# Nanobody design against a Corynebacterium HIT family hydrolase

The target is diadenosine tetraphosphate hydrolase, a HIT family enzyme from Corynebacterium.

Target sequence: MSSVFTKIINGELPARFVYRDEKCVAFLSIEPLRYGHTLVVPVEEVDKWTDLDPETWAHLNAIALEIGGAINTAFDTPRTGYIIAGFDVPHTHIHLFPAEKMEDYDFAKAFDADATDPAAMDEAAARIRQHLGTDEEGKRN

Starting nanobody, numbered sequentially like the target: QLQLVESGGGLVQAGGSMRLSCAASRNVKNYEMGWHRQAPGKQRELVAKILGDDTEAADSVKGRFTISRDNTKNTVYLQMNSLKVEDTAVYYCAAYGWAGILSYWGQGTQVTVSS

Predicted complex (target, then binder):
């Protein structure tokens, strides 16, 4: 059965993309730690990141680095957080999020999807896209 | 916070049928949903899961149990047919979050299958 992220990649479910190429996508989490919380996800559905092809792993992290820089600038925070957990969706995803302090790394405090402001979510995606030079589909301009 | 409430459990004869319901406090269209069960003295195990139109059932219940959802009612169902005594357990509804370690669980509903 395809993961929720594979369905997003295939256009079966909506998401706010900030990056897309043939090997990976990036889009906002619907349960963000902070506005701007982005997931970097391989197109290939592999559960554990330790099972990824090394070239795919390297590409994911090259993109995560670029997005992490964009987040840091767009939200003007001291850090961009970087976490791989993977107990929820069995499809590798890197969490990137604006981080002010260690309390921001607590997934138990993530926004419930109903608690997010859709306009703030749209704005967060737009800021990240602007710094990356990507369009609303996440493709480079 | 997303809340899940199971209903429909109870006592049923072996060979019988029963339908469980899981009411979600909000829209869960973008979530993978599942049913798990825990028999006395055993670990909680996956029974079935659903995402969009795609479903999967554990081998032990395949062909007997069907998971479904009605997104207009924010409800997930488990139709259980040809029930066996070994299906006796507390059944839990789950939604699998996107935040790594956030999963949402109901309080459970008891299903007891008598011979």
């Amino acid at each position: 059965m395809s993961s929720v992220f594979t369905k997003i990649i295939n256009g079966e479910l909506p998401a706010r993309f900030v990056y897309r190429d043939e090997k990976c996508v990036a889009f906002l989490s619907i349960e963000p730690l902070r506005y701007g919380h982005t997931l970097v996800v391989p197109v290939e559905e592999v559960d554990k990141w330790t099972d990824l092809d090394p070239e795919t792993w390297a590409h994911l992290n090259a993109i995560a680095l670029e997005i992490g820089g964009a987040i840091n600038t767009a939200f003007d925070t001291p850090r961009t957080g970087y976490i791989i957990a993977g107990f929820d969706v069995p499809h590798t995803h890197i969490h990137l999020f604006p981080a002010e302090k260690m309390e921001d790394y607590d997934f138990a405090k993530a926004f419930d999807a109903d608690a997010t402001d859709p306009a703030a979510m749209d704005e967060a995606a737009a800021r990240i896209r602007q710094h990356l030079g990507t369009d609303e589909e996440g493709k480079r301009n | 916070q997303l809340q899940l409430v199971e209903s429909g459990g109870g006592l049923v004869q072996a060979g019988g049928s029963m339908r469980l319901s899981c009411a979600a406090s909000r829209n869960v269209k973008n979530y993978e949903m599942g049913w798990h069960r825990q028999a006395p003295g055993k670990q909680r195990e996956l029974v079935a899961k659903i995402l969009g139109d795609d479903t999967e059932a554990a081998d032990s219940v395949k062909g007997r149990f069907t998971i479904s959802r009605d997104n207009t009612k924010n409800t997930v169902y488990l139709q259980m047919n040809s029930l066996k005594v070994e299906d006796t357990a507390v059944y839990y509804c789950a939604a699998y979050g996107w935040a790594g370690i956030l999963s949402y669980w109901g309080q459970g509903t008891q299903v007891t299958v008598s011979s």

Every structure and binding outcome here is predicted from modelled complexes, and none is measured.

## Mutant 1

Q: With N30H+W98L+A99S, would the binder be predicted to hold the target more firmly?

A: No, far less firmly. In the baseline (the best design so far), CDR3 residue Trp98 rests against target Val4, Phe5, Ile8, Phe27 and Ile30, and the backbones of binder Trp98 and Ala99 hydrogen-bond to target Glu31. Binder Asn30 only grazes the surface. The mutant cannot be placed reliably. Leucine may be too small for that hydrophobic patch, but no change is isolated.

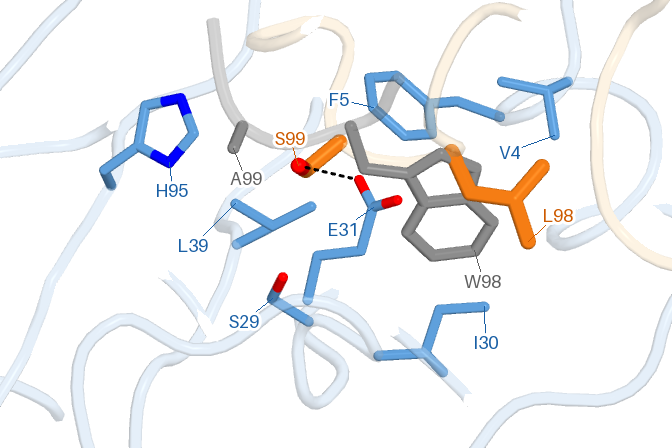
W98L+A99S, with old side chains gray, new ones orange, and target residues including Val4, Phe5, Ile30 and Glu31 blue. Each close-up shows one of several predicted models, with close polar atoms joined by dashes; the text follows the consensus of the predictions, so the two can differ.

## Mutant 2

Q: For Y96T+G97S+A99S, in which direction, if any, does predicted binding move?

A: It stays about level, so the baseline stands. In CDR3, Ser97 and Ser99 hydrogen-bond to target Glu31, and Thr96 settles against target Asp88. The binder shifts, however, losing contacts that include its Leu2 backbone bond to target Asp112 and its Tyr31 packing against target Ile30. Gains and losses may cancel.

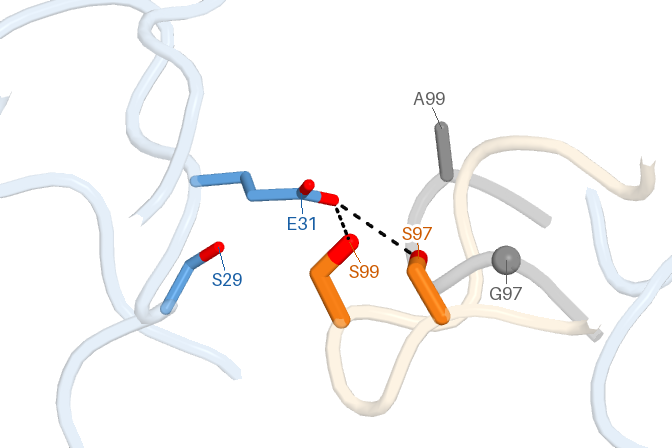
G97S+A99S beside target Ser29 and Glu31, with the old binder overlaid on the new pose.

## Mutant 3

Q: Is W98I+A99S predicted to bring a gain in affinity?

A: No, it reduces predicted affinity sharply, and no dependable binding mode emerges. Ser99 is tolerated in mutant 2, so suspicion falls on binder position 98, where isoleucine probably cannot cover the hydrophobic surface that tryptophan's broad ring spans.

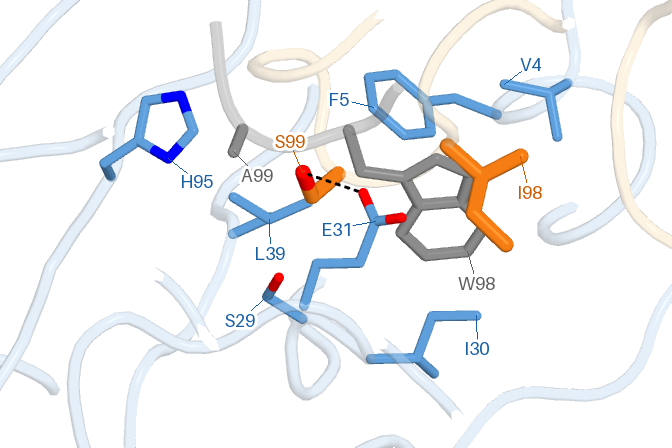
W98I+A99S near target Val4, Phe5, Ile30 and Glu31.

## Mutant 4

Q: Does the A99H mutant lose predicted affinity?

A: Yes, predicted affinity falls. Binder Ala99 offers only a backbone hydrogen bond to target Glu31. His99 bonds to Glu31 too, presses against it and target Phe107, and makes backbone bonds to target Asp88 and His95. These richer contacts do not explain the loss, though burying a bulky polar ring may be costly.

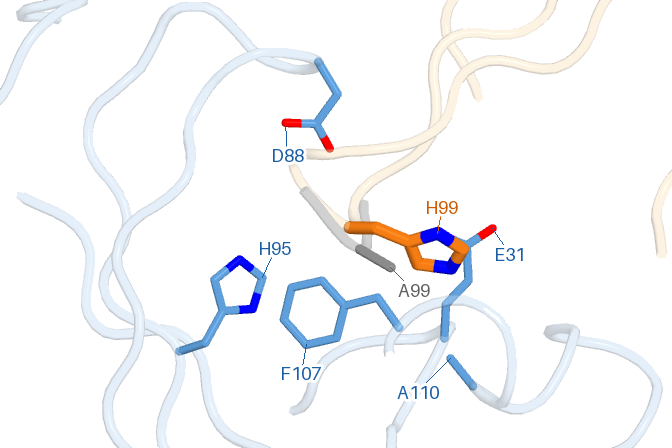
A99H among target Glu31, Asp88, His95 and Phe107.

## Mutant 5

Q: For predicted binding, is Y31F+D54L+W98I an upgrade or a downgrade?

A: A large downgrade, with no trustworthy complex. The binder gives up the Tyr31 hydroxyl beside target Glu31, the Asp54 charge that pairs with target Lys7, and the Trp98 ring. Earlier mutants point to the ring, although any of these losses could contribute.

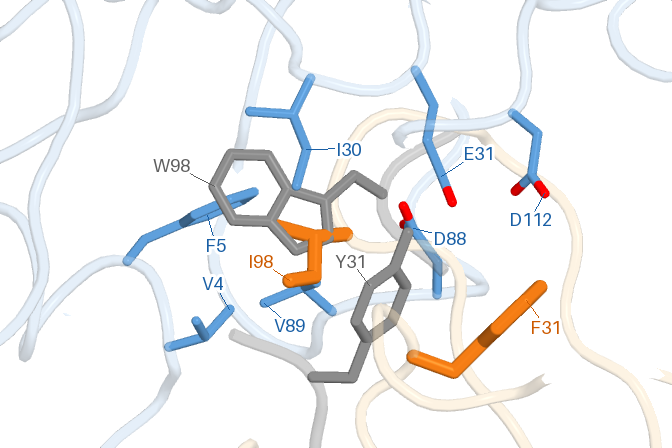
Y31F+W98I near target Val4, Phe5, Ile30 and Glu31.

## Mutant 6

Q: Would D54E+G97A give the binder a firmer predicted hold?

A: No, a much weaker one, and its placement becomes uncertain. In the baseline, CDR2 residue Asp54 forms a salt bridge with target Lys7, while binder Gly97 skims target Glu31, Asp88 and Val89. Glutamate keeps the charge but reaches farther, and alanine restricts the backbone. Either might disturb the fit, but the cause is unresolved.

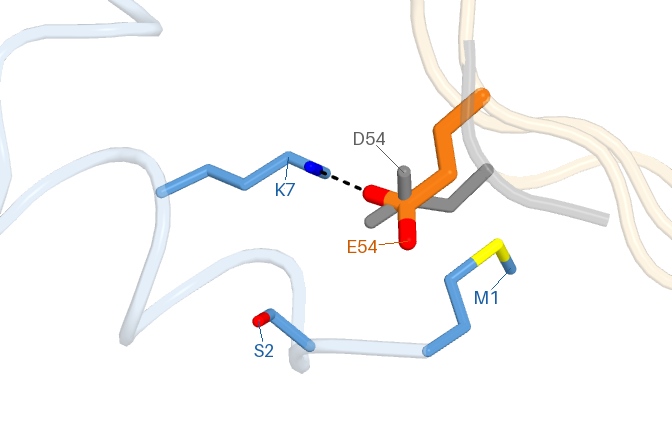
D54E beside target Met1, Ser2 and Lys7.

## Mutant 7

Q: Which way, if either, does R26T+L51I+D54L move predicted binding?

A: Steeply downward, leaving no reliable arrangement to inspect. The changes remove salt bridges from binder Arg26 to target Asp112 and Asp114, and from binder Asp54 to target Lys7. They also reshape binder position 51, which lies against the target's N-terminus. Disturbing both regions at once may be too much.

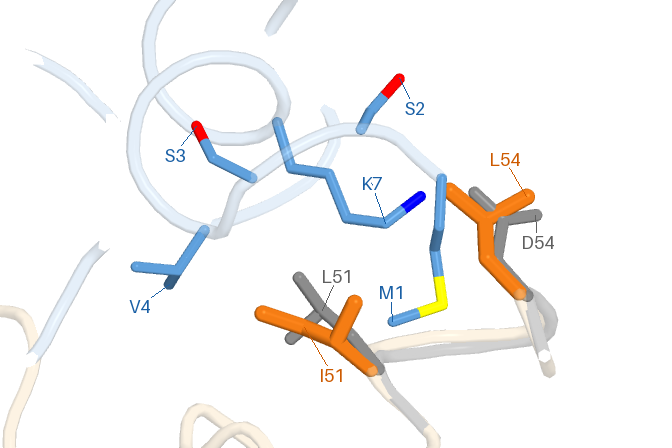
L51I+D54L near target Met1, Val4 and Lys7, with the mutant overlaid on the baseline pose.

## Mutant 8

Q: Is K29R+A99S a predicted gain-of-affinity combination?

A: Yes, predicted affinity improves, and this becomes the baseline. In CDR1, Lys29 only brushes target Leu13, whereas Arg29 lies against both Leu13 and Pro14. At binder position 99, serine trades the backbone bond to target Glu31 for one to Asp88 and meets target Phe107. Binder Trp98 and Ile101 also reach target Leu39 and Ala108, respectively. Either change could account for the gain.

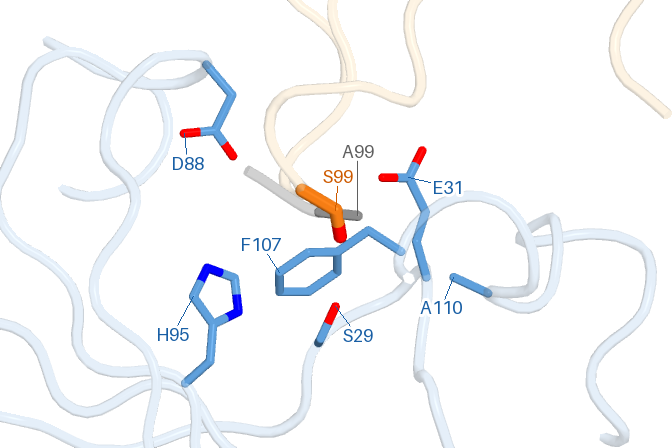
A99S among target Ser29, Glu31, Asp88 and Phe107.

## Mutant 9

Q: Is the A57Y+W98L mutant expected to lose affinity?

A: Yes, heavily, and no convincing complex forms in the model. Binder Ala57 has no lasting target contact, while Trp98 sits in a patch that includes target Phe5, Ile8, Phe27 and Leu39. Shrinking the tryptophan is the likelier cause.

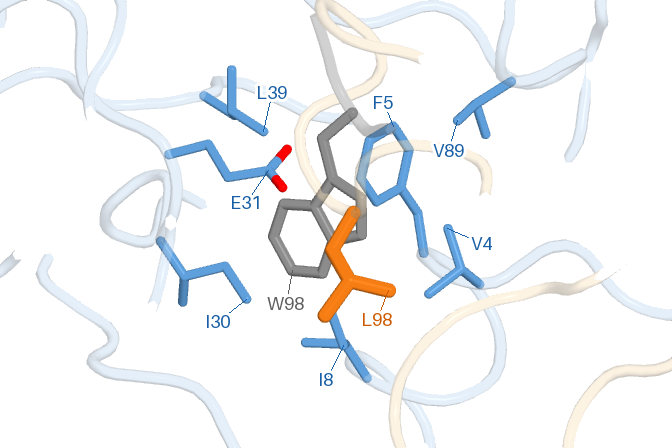
W98L facing target Val4, Phe5, Ile8, Ile30 and Leu39.

## Mutant 10

Q: Is L51V an upgrade or a downgrade for modelled binding?

A: An upgrade, and it joins the baseline. In CDR2, Leu51 contacts target Ser3, Val4 and Lys7; Val51 keeps the last two and exchanges Ser3 for Met1. Some packing disappears elsewhere, including that of binder Trp98 against target Val4, so the contacts give no clear explanation. A shorter hydrophobic side chain may sit more comfortably against the target's first helix.

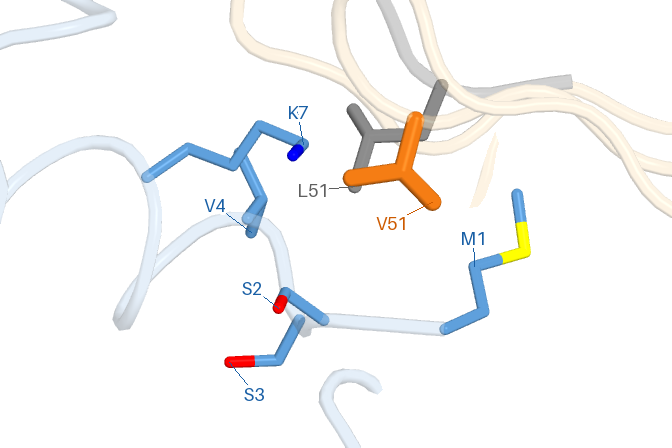
L51V beside target Met1, Ser3, Val4 and Lys7.

## Mutant 11

Q: With W98L alone, would the binder be expected to grip more firmly?

A: No, far less firmly, and it has no credible bound position. This isolates binder Trp98, which in the baseline contacts target Phe5, Ile8, Phe27, Ser29, Ile30 and Leu39. Leucine is also hydrophobic, so the patch probably needs the size and flat shape of the indole ring.

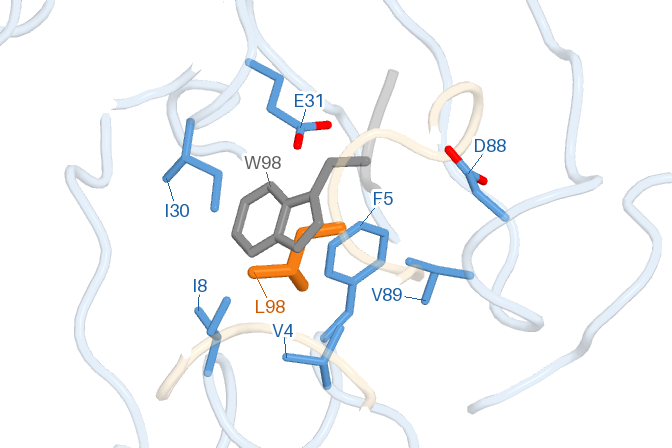
W98L near target Phe5, Ile8 and Ile30, with the mutant overlaid on the baseline pose.

## Mutant 12

Q: For D54L+E56D+Y96I, what is the direction of any change in predicted binding?

A: Upward, and all three changes enter the baseline. Binder Leu54 gives up the salt bridge to target Lys7 and instead nestles against Lys7, Glu12 and Leu13. Binder Asp56 takes over that bridge, where Glu56 merely grazes target Met1. Binder Ile96 sits closer to target Asp88 than tyrosine does.

The binder also shifts: its Asn30 and Tyr31 now bond to target Asp114 and Asp112, as its Leu2 and Arg26 lose contacts there. The replacement bridge may explain why D54L is accommodated here, although mutants 5 and 7 differ in other ways too.

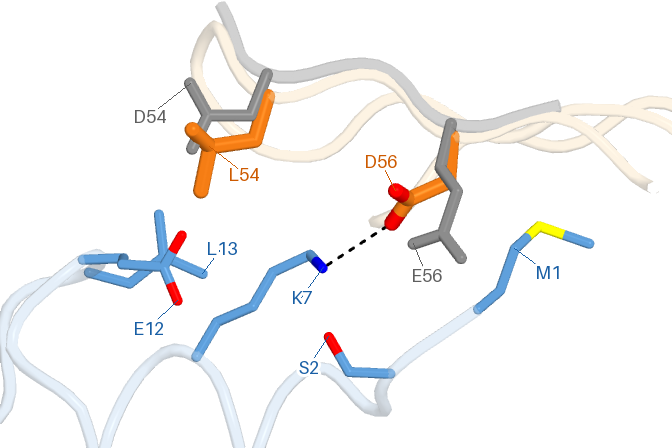
D54L+E56D near target Met1, Lys7, Glu12 and Leu13, with the old binder overlaid on the new pose.

## Mutant 13

Q: Does V28I+A57Y bring a gain in computed affinity?

A: No, it brings a large computed loss. Before and after, binder position 28 has no stable target contact and position 57 only brushes target Met1. Farther away, binder Ser99 lets go of target Ser29, and binder Leu102 of target Glu31. The local contacts do not explain the drop, so the effect may be indirect.

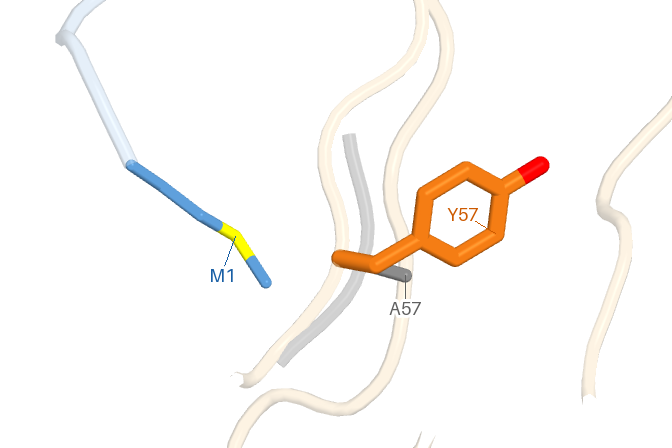
A57Y beside target Met1.

## Mutant 14

Q: Does N30H+Y31F+A57Y cost the binder predicted affinity?

A: No, it gains predicted affinity and becomes the baseline. Binder His30 keeps asparagine's contact with target Ala113 and hydrogen bond to Asp114, and adds packing against target Ile30. Binder Phe31 loses tyrosine's bond to target Asp112, while Tyr57 scarcely reaches target Met1. His30 is a plausible but unproven source of the gain. The result also shows that Tyr57, shared with mutant 13, can be tolerated.

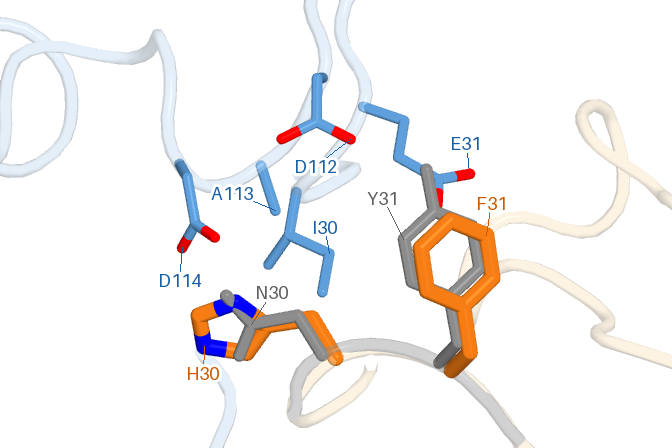
N30H+Y31F among target Ile30, Glu31, Asp112, Ala113 and Asp114.

## Mutant 15

Q: Is H30Y+A58F+G97R a predicted upgrade or downgrade for binding?

A: A downgrade. Binder Tyr30 keeps the packing but loses the hydrogen bond to target Asp114, and Phe58 remains peripheral. Unlike glycine, binder Arg97 forms salt bridges with target Glu31 and Asp112, yet its neighbours Trp98, Ser99 and Leu102 each lose contact with part of the target. The long side chain may unsettle CDR3 more than its charge repays.

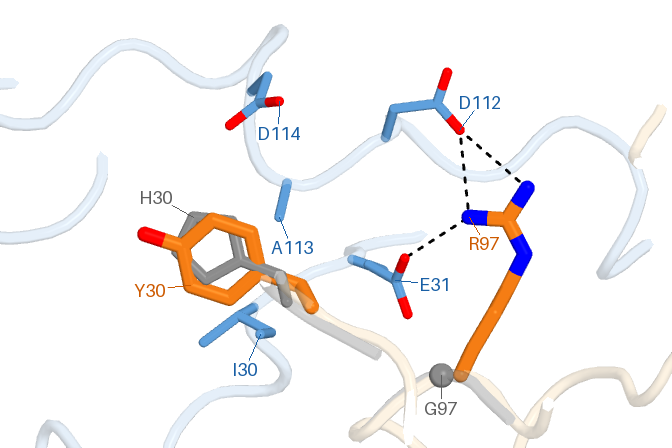
H30Y+G97R near target Ile30, Glu31, Asp112 and Asp114.

## Mutant 16

Q: Would a binder carrying H30M+F31Y+S99L be predicted to hold on more tightly?

A: No, far less tightly. Binder Met30 loses the hydrogen bond to target Asp114, and Leu99 loses serine's bonds to target Ser29 and Glu31. Leucine does reach target His95 and Phe107, and binder Tyr31 bonds to target Glu31, but binder Trp98 parts from target Leu13 and Pro14. Together with mutant 4, this suggests that bulk at position 99 fits poorly.

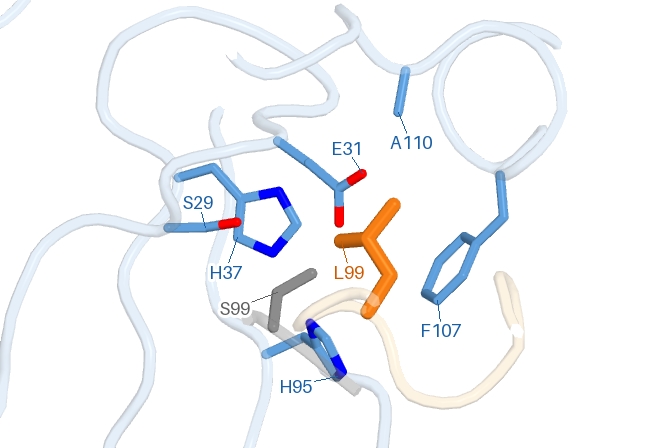
S99L among target Ser29, Glu31, His95 and Phe107, with the old binder overlaid on the new pose.

## Mutant 17

Q: In which direction, if any, does R26N shift predicted binding?

A: There is no clear shift, and the baseline keeps Arg26. This CDR1 arginine forms a salt bridge with target Asp112, whereas Asn26 makes no lasting contact. The bridge apparently adds little at this stage, perhaps because water competes for both charges.

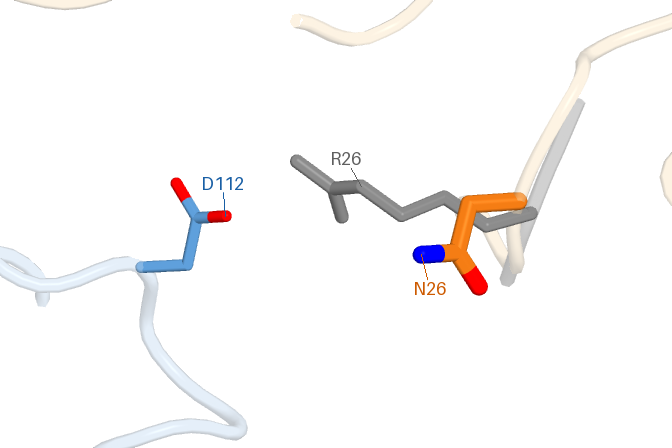
R26N beside target Asp112.

## Mutant 18

Q: Is F31L+Y57I+G100N expected to raise affinity?

A: No, it lowers predicted affinity, and the baseline stands. Binder positions 31 and 57 stay in marginal contact. Where binder Gly100 only skims the surface, Asn100 hydrogen-bonds to target His95, Asp88 and the backbone of Gly86 and Phe87. Meanwhile, binder Trp98 exchanges target Val4, Leu13 and Pro14 for Phe5, Phe27 and Ser29. The new bonds may come at the price of a less favorable loop position, though G100N is not tested alone.

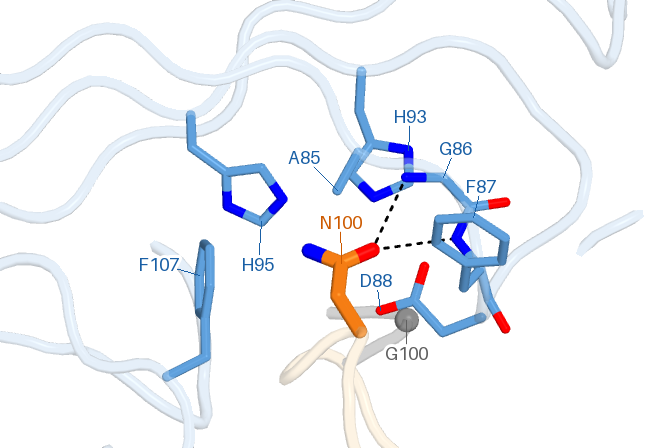
G100N near target Gly86, Phe87, Asp88 and His95, with the old binder overlaid on the new pose.

## What the target wants from a binder

The best design is mutant 14, which carries K29R+N30H+Y31F+L51V+D54L+E56D+A57Y+Y96I+A99S. Its interface is modelled with confidence, and its predicted binding is far better than that of the starting nanobody.

Final sequence: QLQLVESGGGLVQAGGSMRLSCAASRNVRHFEMGWHRQAPGKQRELVAKIVGDLTDYADSVKGRFTISRDNTKNTVYLQMNSLKVEDTAVYYCAAIGWSGILSYWGQGTQVTVSS

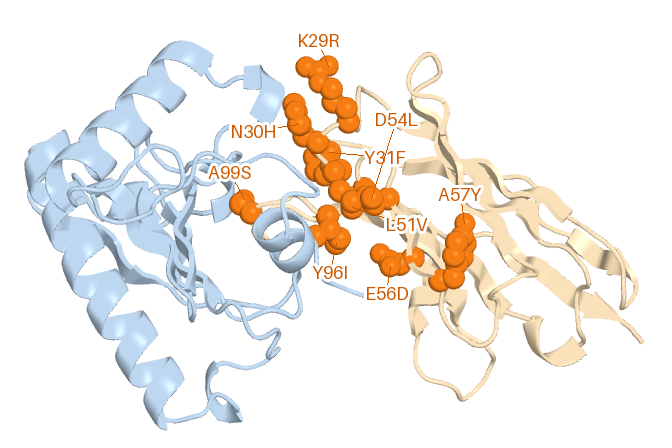
The final complex, with the target pale blue, the binder pale orange and side chains that differ from the start as orange spheres.

Above all, the predictions favor tryptophan at binder position 98, which in the final complex lies against target Val4, Leu13, Pro14 and Ile30. Beside it they favor small residues: Ser99, bonding to target Ser29 and Glu31, and glycine at 97 and 100, although the glycines are only ever changed in combinations. Binder Ile96, Ile101 and Leu102 add packing against target Asp88, Phe107 and Glu31, respectively.

In CDR2, the predictions favor compact Val51, the only improvement isolated to one change, along with hydrophobic Leu54 near target Leu13 and acidic Asp56 opposite target Lys7. In CDR1, they favor Arg29, which ends up salt-bridged to target Asp114, and His30, which both bonds to Asp114 and rests against target Ile30.

They disfavor leucine or isoleucine at binder position 98, bulky residues at 99 and, more tentatively, leaving target Lys7 without an acidic partner or losing the bond from position 30 to target Asp114. Extra contacts alone are a poor guide: the mutants carrying Arg97, His99 or Asn100 all add polar interactions, yet all are predicted to bind less well.